A glutamate on an exposed helix, flanked by a lysine, a leucine and a tyrosine, marks the centre of a site on a TSCPD domain-containing protein from Desulfuromonadales. The binder is a nanobody. All structures and binding outcomes here come from computer prediction, and none is measured.

Target sequence, possibly a single domain of the protein: MTKSPRQRKLTGATYEISTGCGCVYVTCNDQDGQLFEVFAKLGKSGGCGSAIMEGLGRSISIGLRSGVDPADLVKTLQGIQCHRPPSCVDAVAKAVLEHVYSVEK

Starting nanobody: QVQLQESGGGLVQPGGSLRLSCAASGSLLNAFAVGWYRQAPGKQREPVAISFITGTLNYAEPVKGRFTISRDNAQNKVYLQMNSLKPEDTAVYYCWLLDQYTLEESWGQGTQVTVSS

Structure prediction before any mutation:
Amino acid sequence: MTKSPRQRKLTGATYEISTGCGCVYVTCNDQDGQLFEVFAKLGKSGGCGSAIMEGLGRSISIGLRSGVDPADLVKTLQGIQCHRPPSCVDAVAKAVLEHVYSVEK
Amino acid sequence: QVQLQESGGGLVQPGGSLRLSCAASGSLLNAFAVGWYRQAPGKQREPVAISFITGTLNYAEPVKGRFTISRDNAQNKVYLQMNSLKPEDTAVYYCWLLDQYTLEESWGQGTQVTVSS
């Protein structure tokens, strides 16, 4: 798979999802009517959690730009647990699902 | 297998109101996104309103501010309150469920809504 080139301007939405450790903000951007990239950010900045969420978002984005089906991402990430459920990874899966099925795009 | 039965459709004058109901059987709704789609004659089925398990509500632009989706998980029902109805709202309305874990969809039989003078 070859990673698709990115246009300089994309449109999308940012989703606020509650987790056991606060809110996660997940930005889903589209290109040519399809989910193209995802960024994830904790409501509280700093620390290893923020770095891990950035890494997750970048890895998902590479996958999407390389042709990974968003449904497979949802199925893979959904239900991943932590000690304060629902987890931040599960929140990313929920945001991707809501974006794919959104009637407002 | 989840089975869906819609009710509450009918004929109404422009500016009127209807409340659609959808009864689900065969599973509990708490793991499902629930929603309503509609299909006007000669058109593709289109989404109207969706309620996700996170509590997020989505509305198609033509119905924002006029329609309200709600769910009652204890009674296993989904509702669509339709106010300020317009002739362009005339369609068959379908109850829709999405299993948010398997991504499998379930559809009702549909109920006719007609908005006419």
């Amino acid at each position: 798979m070859t990673k698709s080139p990115r246009q300089r301007k994309l449109t999308g939405a940012t989703y606020e999802i509650s987790t056991g450790c606060g809110c996660v903000y997940v930005t889903c951007n589209d290109q040519d009517g399809q989910l193209f990239e995802v960024f994830a950010k904790l409501g509280k900045s700093g620390g290893c959690g923020s770095a891990i969420m950035e890494g997750l978002g970048r890895s998902i984005s590479i996958g999407l730009r390389s042709g990974v089906d968003p449904a497979d991402l949802v199925k893979t990430l959904q239900g991943i647990q932590c000690h304060r459920p629902p987890s931040c990874v599960d929140a990313v899966a929920k945001a991707v699902l809501e974006h794919v099925y959104s009637v407002e795009k | 297998q989840v089975q869906l039965q819609e009710s509450g459709g009918g004929l109404v004058q422009p500016g009127g109101s209807l409340r659609l109901s959808c009864a689900a059987s065969g599973s509990l709704l708490n793991a499902f996104a629930v929603g309503w789609y509609r299909q006007a004659p000669g058109k593709q089925r289109e989404p109207v309103a969706i309620s996700f398990i996170t509590g997020t509500l989505n509305y198609a632009e033509p119905v924002k501010g006029r329609f309200t989706i709600s769910r009652d998980n204890a009674q296993n029902k989904v509702y669509l309150q339709m106010n300020s109805l317009k002739p362009e709202d005339t369609a068959v309305y379908y109850c829709w469920l999405l299993d948010q874990y398997t991504l499998e969809e379930s559809w009702g039989q549909g109920t006719q809504v007609t908005v006419s003078s």

Residues are numbered sequentially along each chain, without an antibody numbering scheme. Every substitution is in the nanobody, and each variant is compared with the running best, initially the starting design.

What does T54I do in CDR2?

Result: The predicted effect is negative. Thr54 lies against the target's Lys94 and hydrogen-bonds to the central glutamate, Glu98. The variant cannot be placed reliably, so its contacts are unknown, but isoleucine has no hydroxyl to supply that bond.

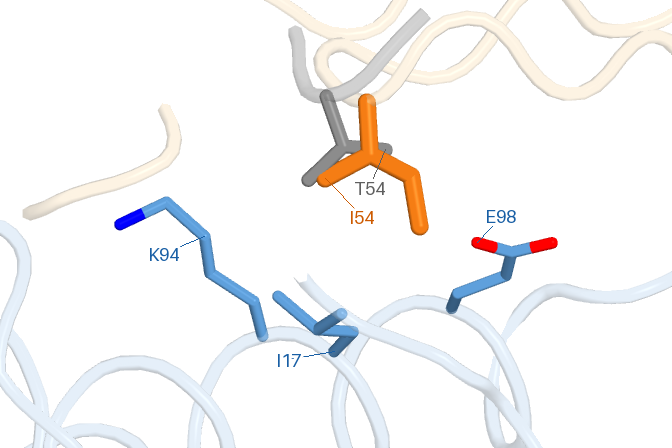
T54I beside target Ile17, Lys94 and Glu98, with the old side chain gray, the new one orange and target residues blue. Only one of the repeated predictions is pictured each time, with dashes for its possible hydrogen bonds; the description keeps to bonds found in a majority of the models.

How does F52R, also in CDR2, fare?

Result: It has a large negative predicted effect. Phe52 rests on the target's Leu97, Glu98 and Tyr101. With arginine the binding geometry is uncertain; a flexible, charged chain is probably a poor replacement for a ring on this largely nonpolar patch.

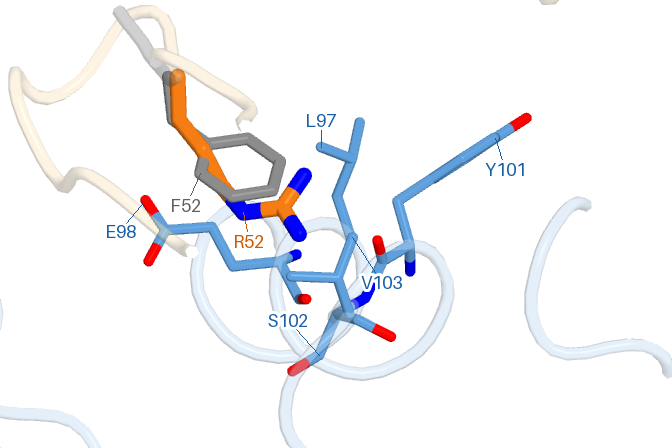
F52R, laid onto the earlier design's pose, near target Leu97, Glu98 and Tyr101.

What happens with Q100Y in CDR3?

Result: The predicted effect is positive, and this variant becomes the running best. Gln100 touches the target's Leu97 and makes a backbone hydrogen bond to Gln78. Tyrosine keeps both, lies against Gln78 and Lys94, and hydrogen-bonds to the side chain and backbone of Asp90. A broad ring with a polar tip seems to suit this spot, although the nanobody's Phe52 loses touch with Leu97 as its Leu103 gains it.

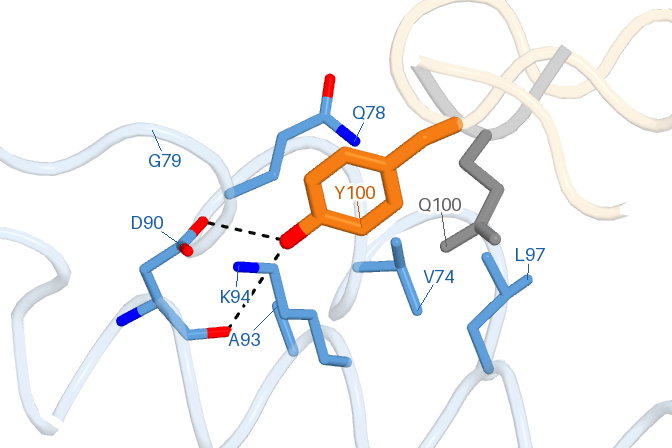
Q100Y among target Gln78, Asp90, Lys94 and Leu97.

And a tyrosine in CDR2, through N58Y?

Result: Here the predicted effect is strongly negative. Asn58 touches the target's Val103 and hydrogen-bonds to its backbone. Tyrosine gives up both to rest on Ser102, and the nanobody's Pro47 also leaves Val103. A small amide probably fits this loop more closely than a ring can.

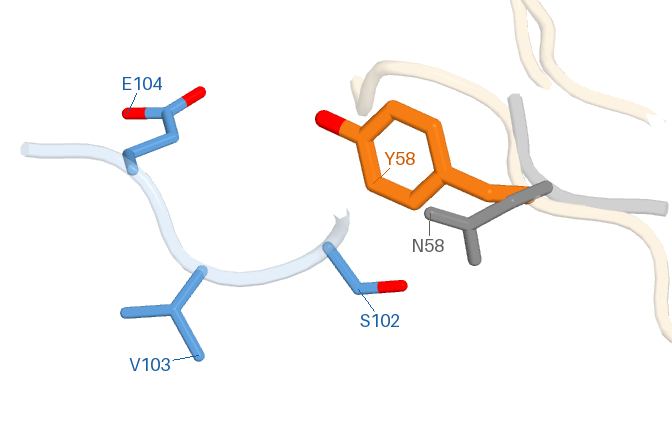
N58Y beside target Ser102, Val103 and Glu104.

What comes of L103F in CDR3?

Result: The substitution has a large negative predicted effect. Leucine and phenylalanine both meet the target's Ala71, Val74, Lys75 and Leu97, so the contacts do not explain the loss. The rigid ring may simply be the wrong shape.

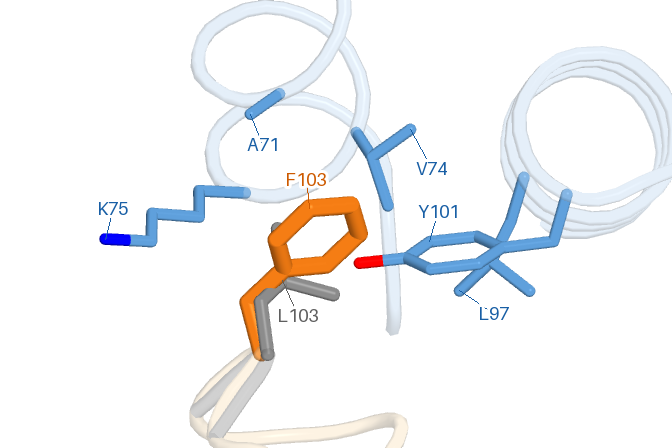
L103F against target Ala71, Val74, Lys75 and Leu97.

How does Y100L compare?

Result: Its predicted effect is strongly negative. Leucine retains the backbone bond to the target's Gln78 and the contact with Leu97, but loses the ring's packing against Gln78 and Lys94 and both bonds to Asp90. Hydrophobicity alone is apparently not enough.

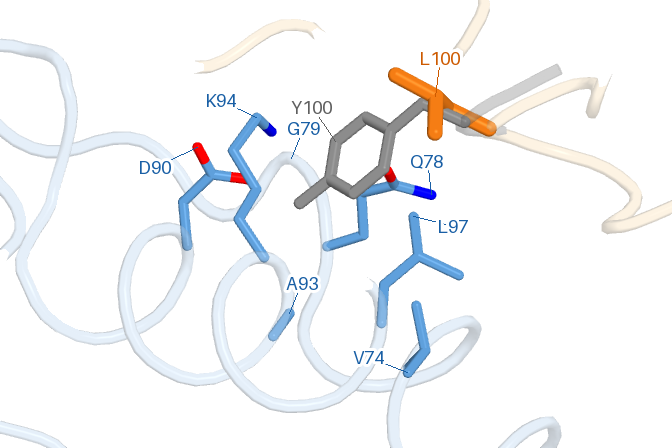
Y100L among target Gln78, Asp90, Lys94 and Leu97.

What about L103K?

Result: A large negative effect is predicted. No dependable arrangement emerges for this variant. Lysine would bring a positive charge to leucine's mostly nonpolar seat, beside the target's Lys75, which is a plausible cause.

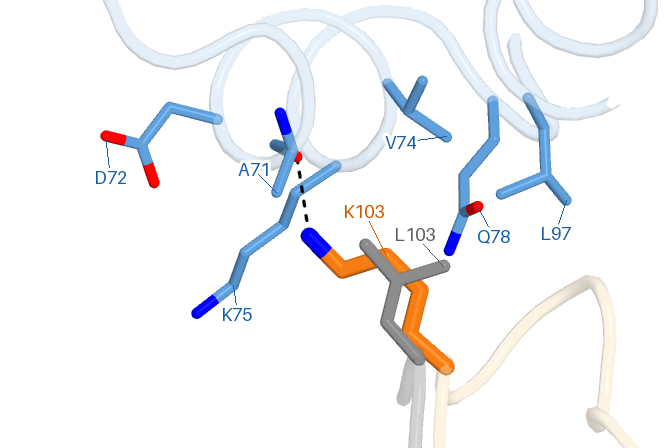
L103K near target Ala71, Val74, Lys75 and Leu97.

What does T56I do in CDR2?

Result: The predicted effect is negative. Thr56 touches and hydrogen-bonds to the target's Glu98, whereas isoleucine only grazes Glu98 and Tyr15. The nanobody's Tyr101 gains a backbone bond to Gln78, but this apparently does not make up for the lost bond to the glutamate.

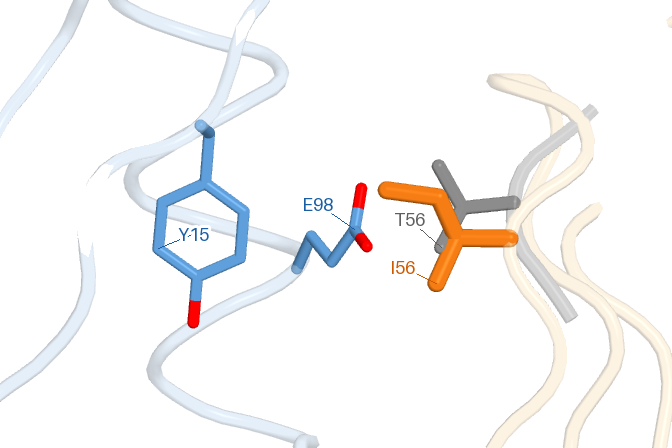
T56I beside target Tyr15 and Glu98.

How does F52N fare?

Result: For this variant the predicted effect is large and negative. Asparagine hydrogen-bonds to the target's Glu98 but gives up the ring's contact with target Tyr101. The nanobody shifts, bringing its Phe32 onto Leu97 and Glu98 while its Pro47 contact and Asn58 bond with Val103 disappear. Together with F52R, this suggests that the ring helps seat the binder.

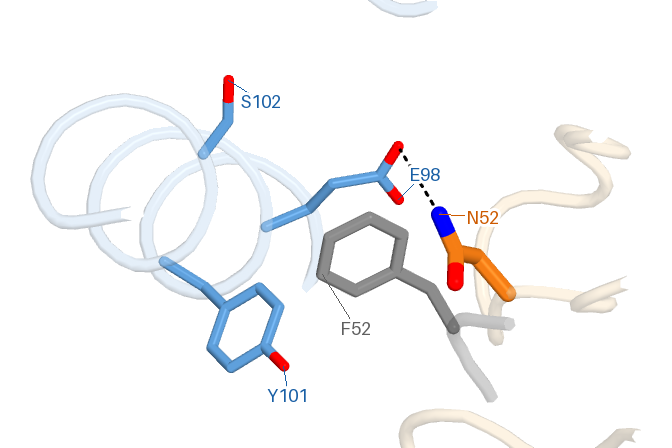
F52N near target Glu98, Tyr101 and Ser102.

What follows from Y100E?

Result: The predicted effect is negative. Like leucine, glutamate keeps only the backbone bond to the target's Gln78 and the Leu97 contact, losing the ring's hold on Asp90 and Lys94. The contacts do not show why it costs less than leucine.

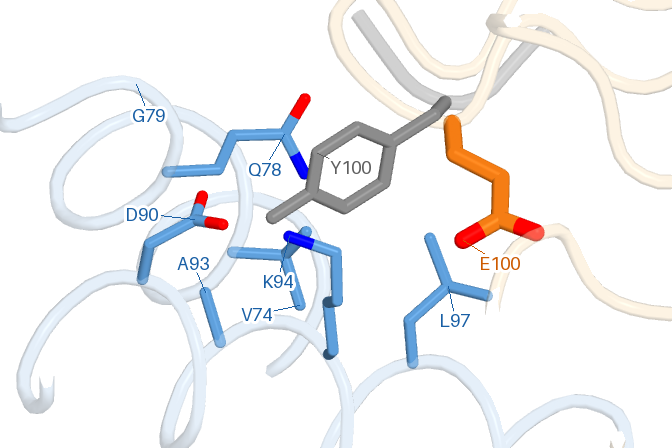
Y100E among target Gln78, Asp90, Lys94 and Leu97.

And an acid in CDR2, through I53D?

Result: The predicted effect is strongly positive, and Asp53 joins Tyr100 in the running best. Isoleucine merely leans on the target's Lys94, while aspartate forms a salt bridge with it. Phe32 in CDR1 also settles against Lys94, Leu97 and Glu98, so the gain may reflect both charge pairing and added packing.

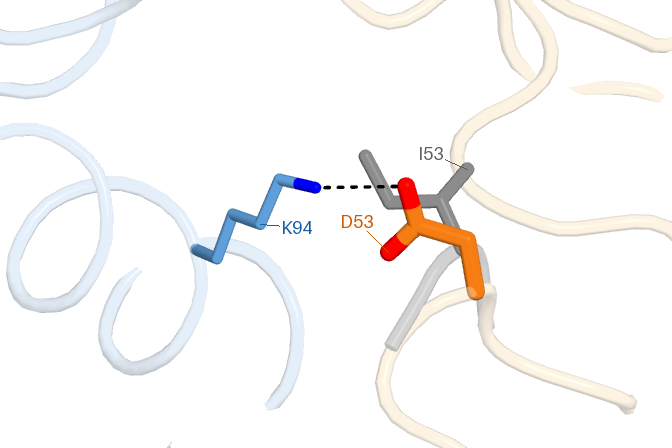
I53D beside target Lys94.

What does L98M do in CDR3?

Result: It brings a large negative predicted effect. Methionine touches the target's Leu97 and Tyr101 just as leucine does, and the only contact lost is between the nanobody's Leu103 and target Ala71. That hardly explains the size of the drop, though branched leucine may fit more firmly.

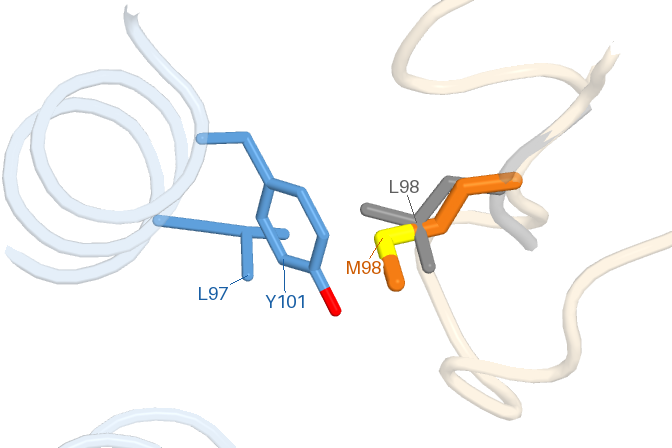
L98M against target Leu97 and Tyr101.

What if Y100Q restores the starting residue?

Result: The predicted effect is strongly negative. Glutamine only brushes the target's Gln78 and Lys94, without tyrosine's hydrogen bonds or its contacts with Asp90 and Leu97. In CDR2, Thr54 leaves target Ile17 and Thr56 loses its packing against Glu98. The tyrosine evidently still matters with Asp53 present.

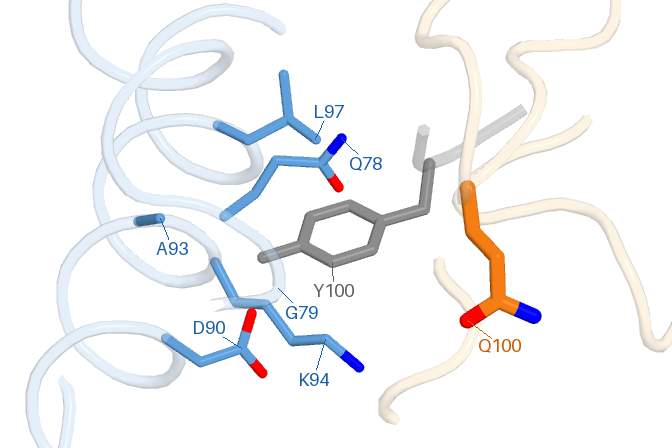
Y100Q among target Gln78, Asp90, Lys94 and Leu97.

How does D53E compare?

Result: The predicted effect is neutral, so Asp53 stays. Glutamate keeps the salt bridge to the target's Lys94 and adds packing against it, while the nanobody's Thr54 and Thr56 lose packing with Ile17 and Glu98, respectively. Charge seems to count for more than length.

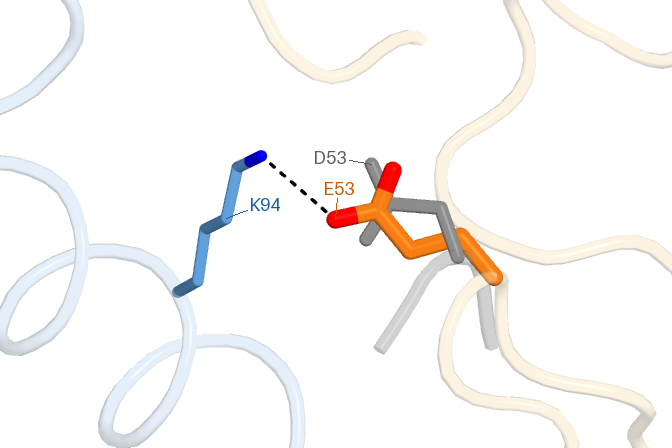
D53E beside target Lys94.

What happens with T56R?

Result: A positive effect is predicted, and Arg56 is carried into the running best. Threonine's hydrogen bond to the target's Glu98 becomes a salt bridge. The long side chain also reaches a neighbouring strand, lying against Tyr15 and hydrogen-bonding to the backbone of Glu16. Both charge and reach probably contribute.

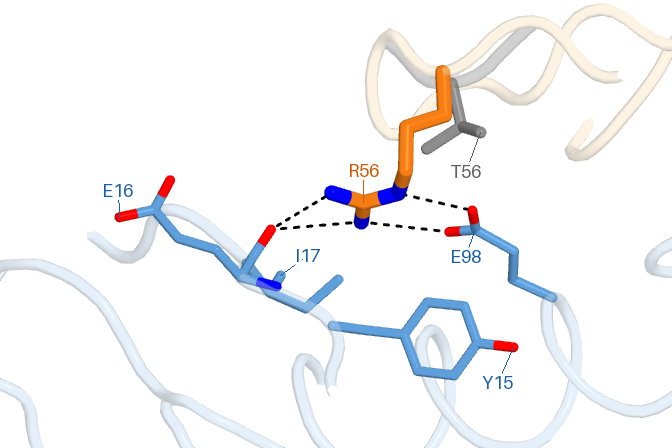
T56R among target Tyr15, Glu16, Ile17 and Glu98.

What does R56Y then do?

Result: Its predicted effect is large and negative. Tyrosine still touches the target's Glu98 but loses the salt bridge and both strand contacts. The nanobody's Thr54 loses packing, and its Glu61 gains a backbone bond to target Glu104 at the price of bringing like charges together. As with isoleucine, bulk without a polar bond to Glu98 seems unsuitable.

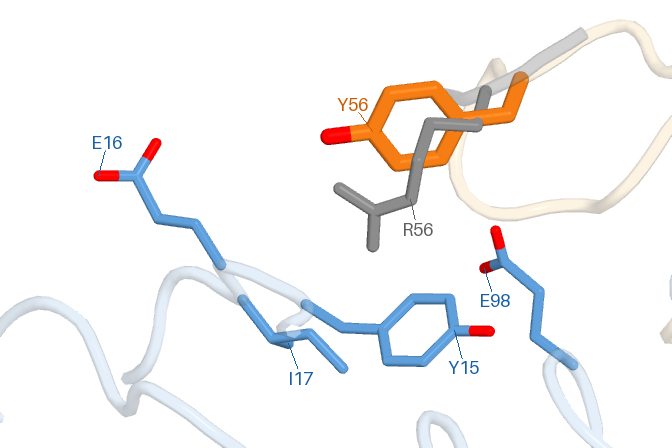
R56Y among target Tyr15, Glu16, Ile17 and Glu98.

How does D53E fare with Arg56 in place?

Result: Again the predicted effect is neutral, and aspartate remains. Glutamate preserves the salt bridge and lies along the target's Lys94, this time with no changes elsewhere. Either acid appears to serve.

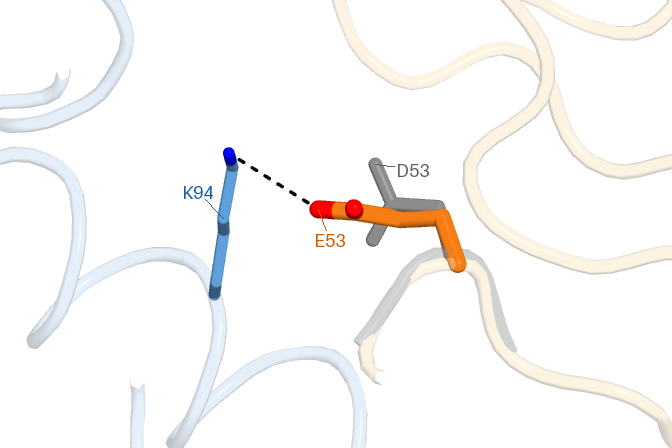
D53E next to target Lys94.

What comes of Y100N?

Result: The predicted effect is strongly negative. Asparagine keeps only the backbone bond to the target's Gln78 and is probably too short to span Asp90, Lys94 and Leu97. In CDR2, Thr54 loses its packing against Ile17 and Glu98, and Arg56 leaves Tyr15.

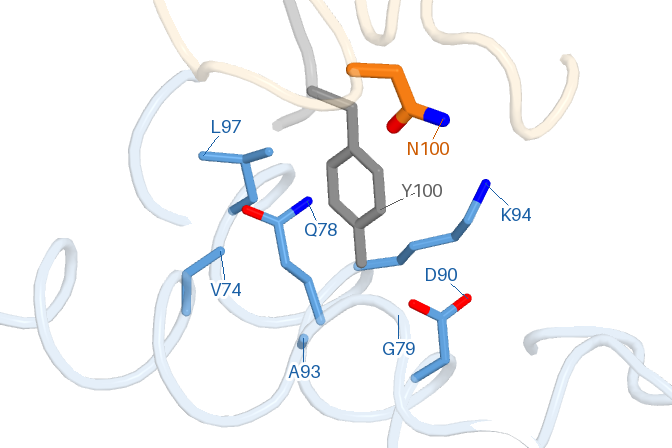
Y100N among target Gln78, Asp90, Lys94 and Leu97.

The best design overall carries I53D, T56R and Q100Y. Its predicted binding is far better than that of the starting nanobody, and its interface is modelled with confidence.

Final nanobody: QVQLQESGGGLVQPGGSLRLSCAASGSLLNAFAVGWYRQAPGKQREPVAISFDTGRLNYAEPVKGRFTISRDNAQNKVYLQMNSLKPEDTAVYYCWLLDYYTLEESWGQGTQVTVSS

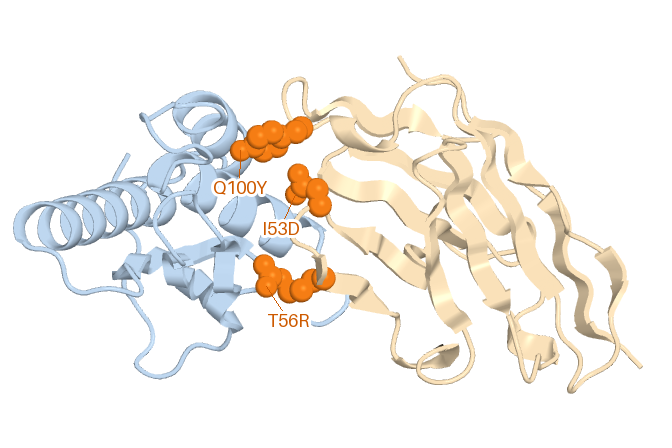
The whole final complex, with the target pale blue, the nanobody pale orange and the side chains that differ from the start as orange spheres.

For this target, the predictions favor a binder that pairs with the charges on the central helix and fits closely over the nonpolar surface beside them. In CDR2, that means an acid at 53 for the target's Lys94, threonine at 54 and arginine at 56 for Glu98, phenylalanine at 52 against target Tyr101, and asparagine at 58 for the backbone of Val103. In CDR3, they favor tyrosine at 100, reaching from the target's Gln78 and Leu97 to Asp90, with leucines at 98 and 103 around Leu97.

They disfavor isoleucine in place of either hydrogen-bonding threonine, tyrosine at 56 or 58, polar or charged replacements at 52, lysine at 103, and smaller side chains at 100. Even conservative hydrophobic swaps at 98 and 103 are predicted to be costly, although they touch the same target residues.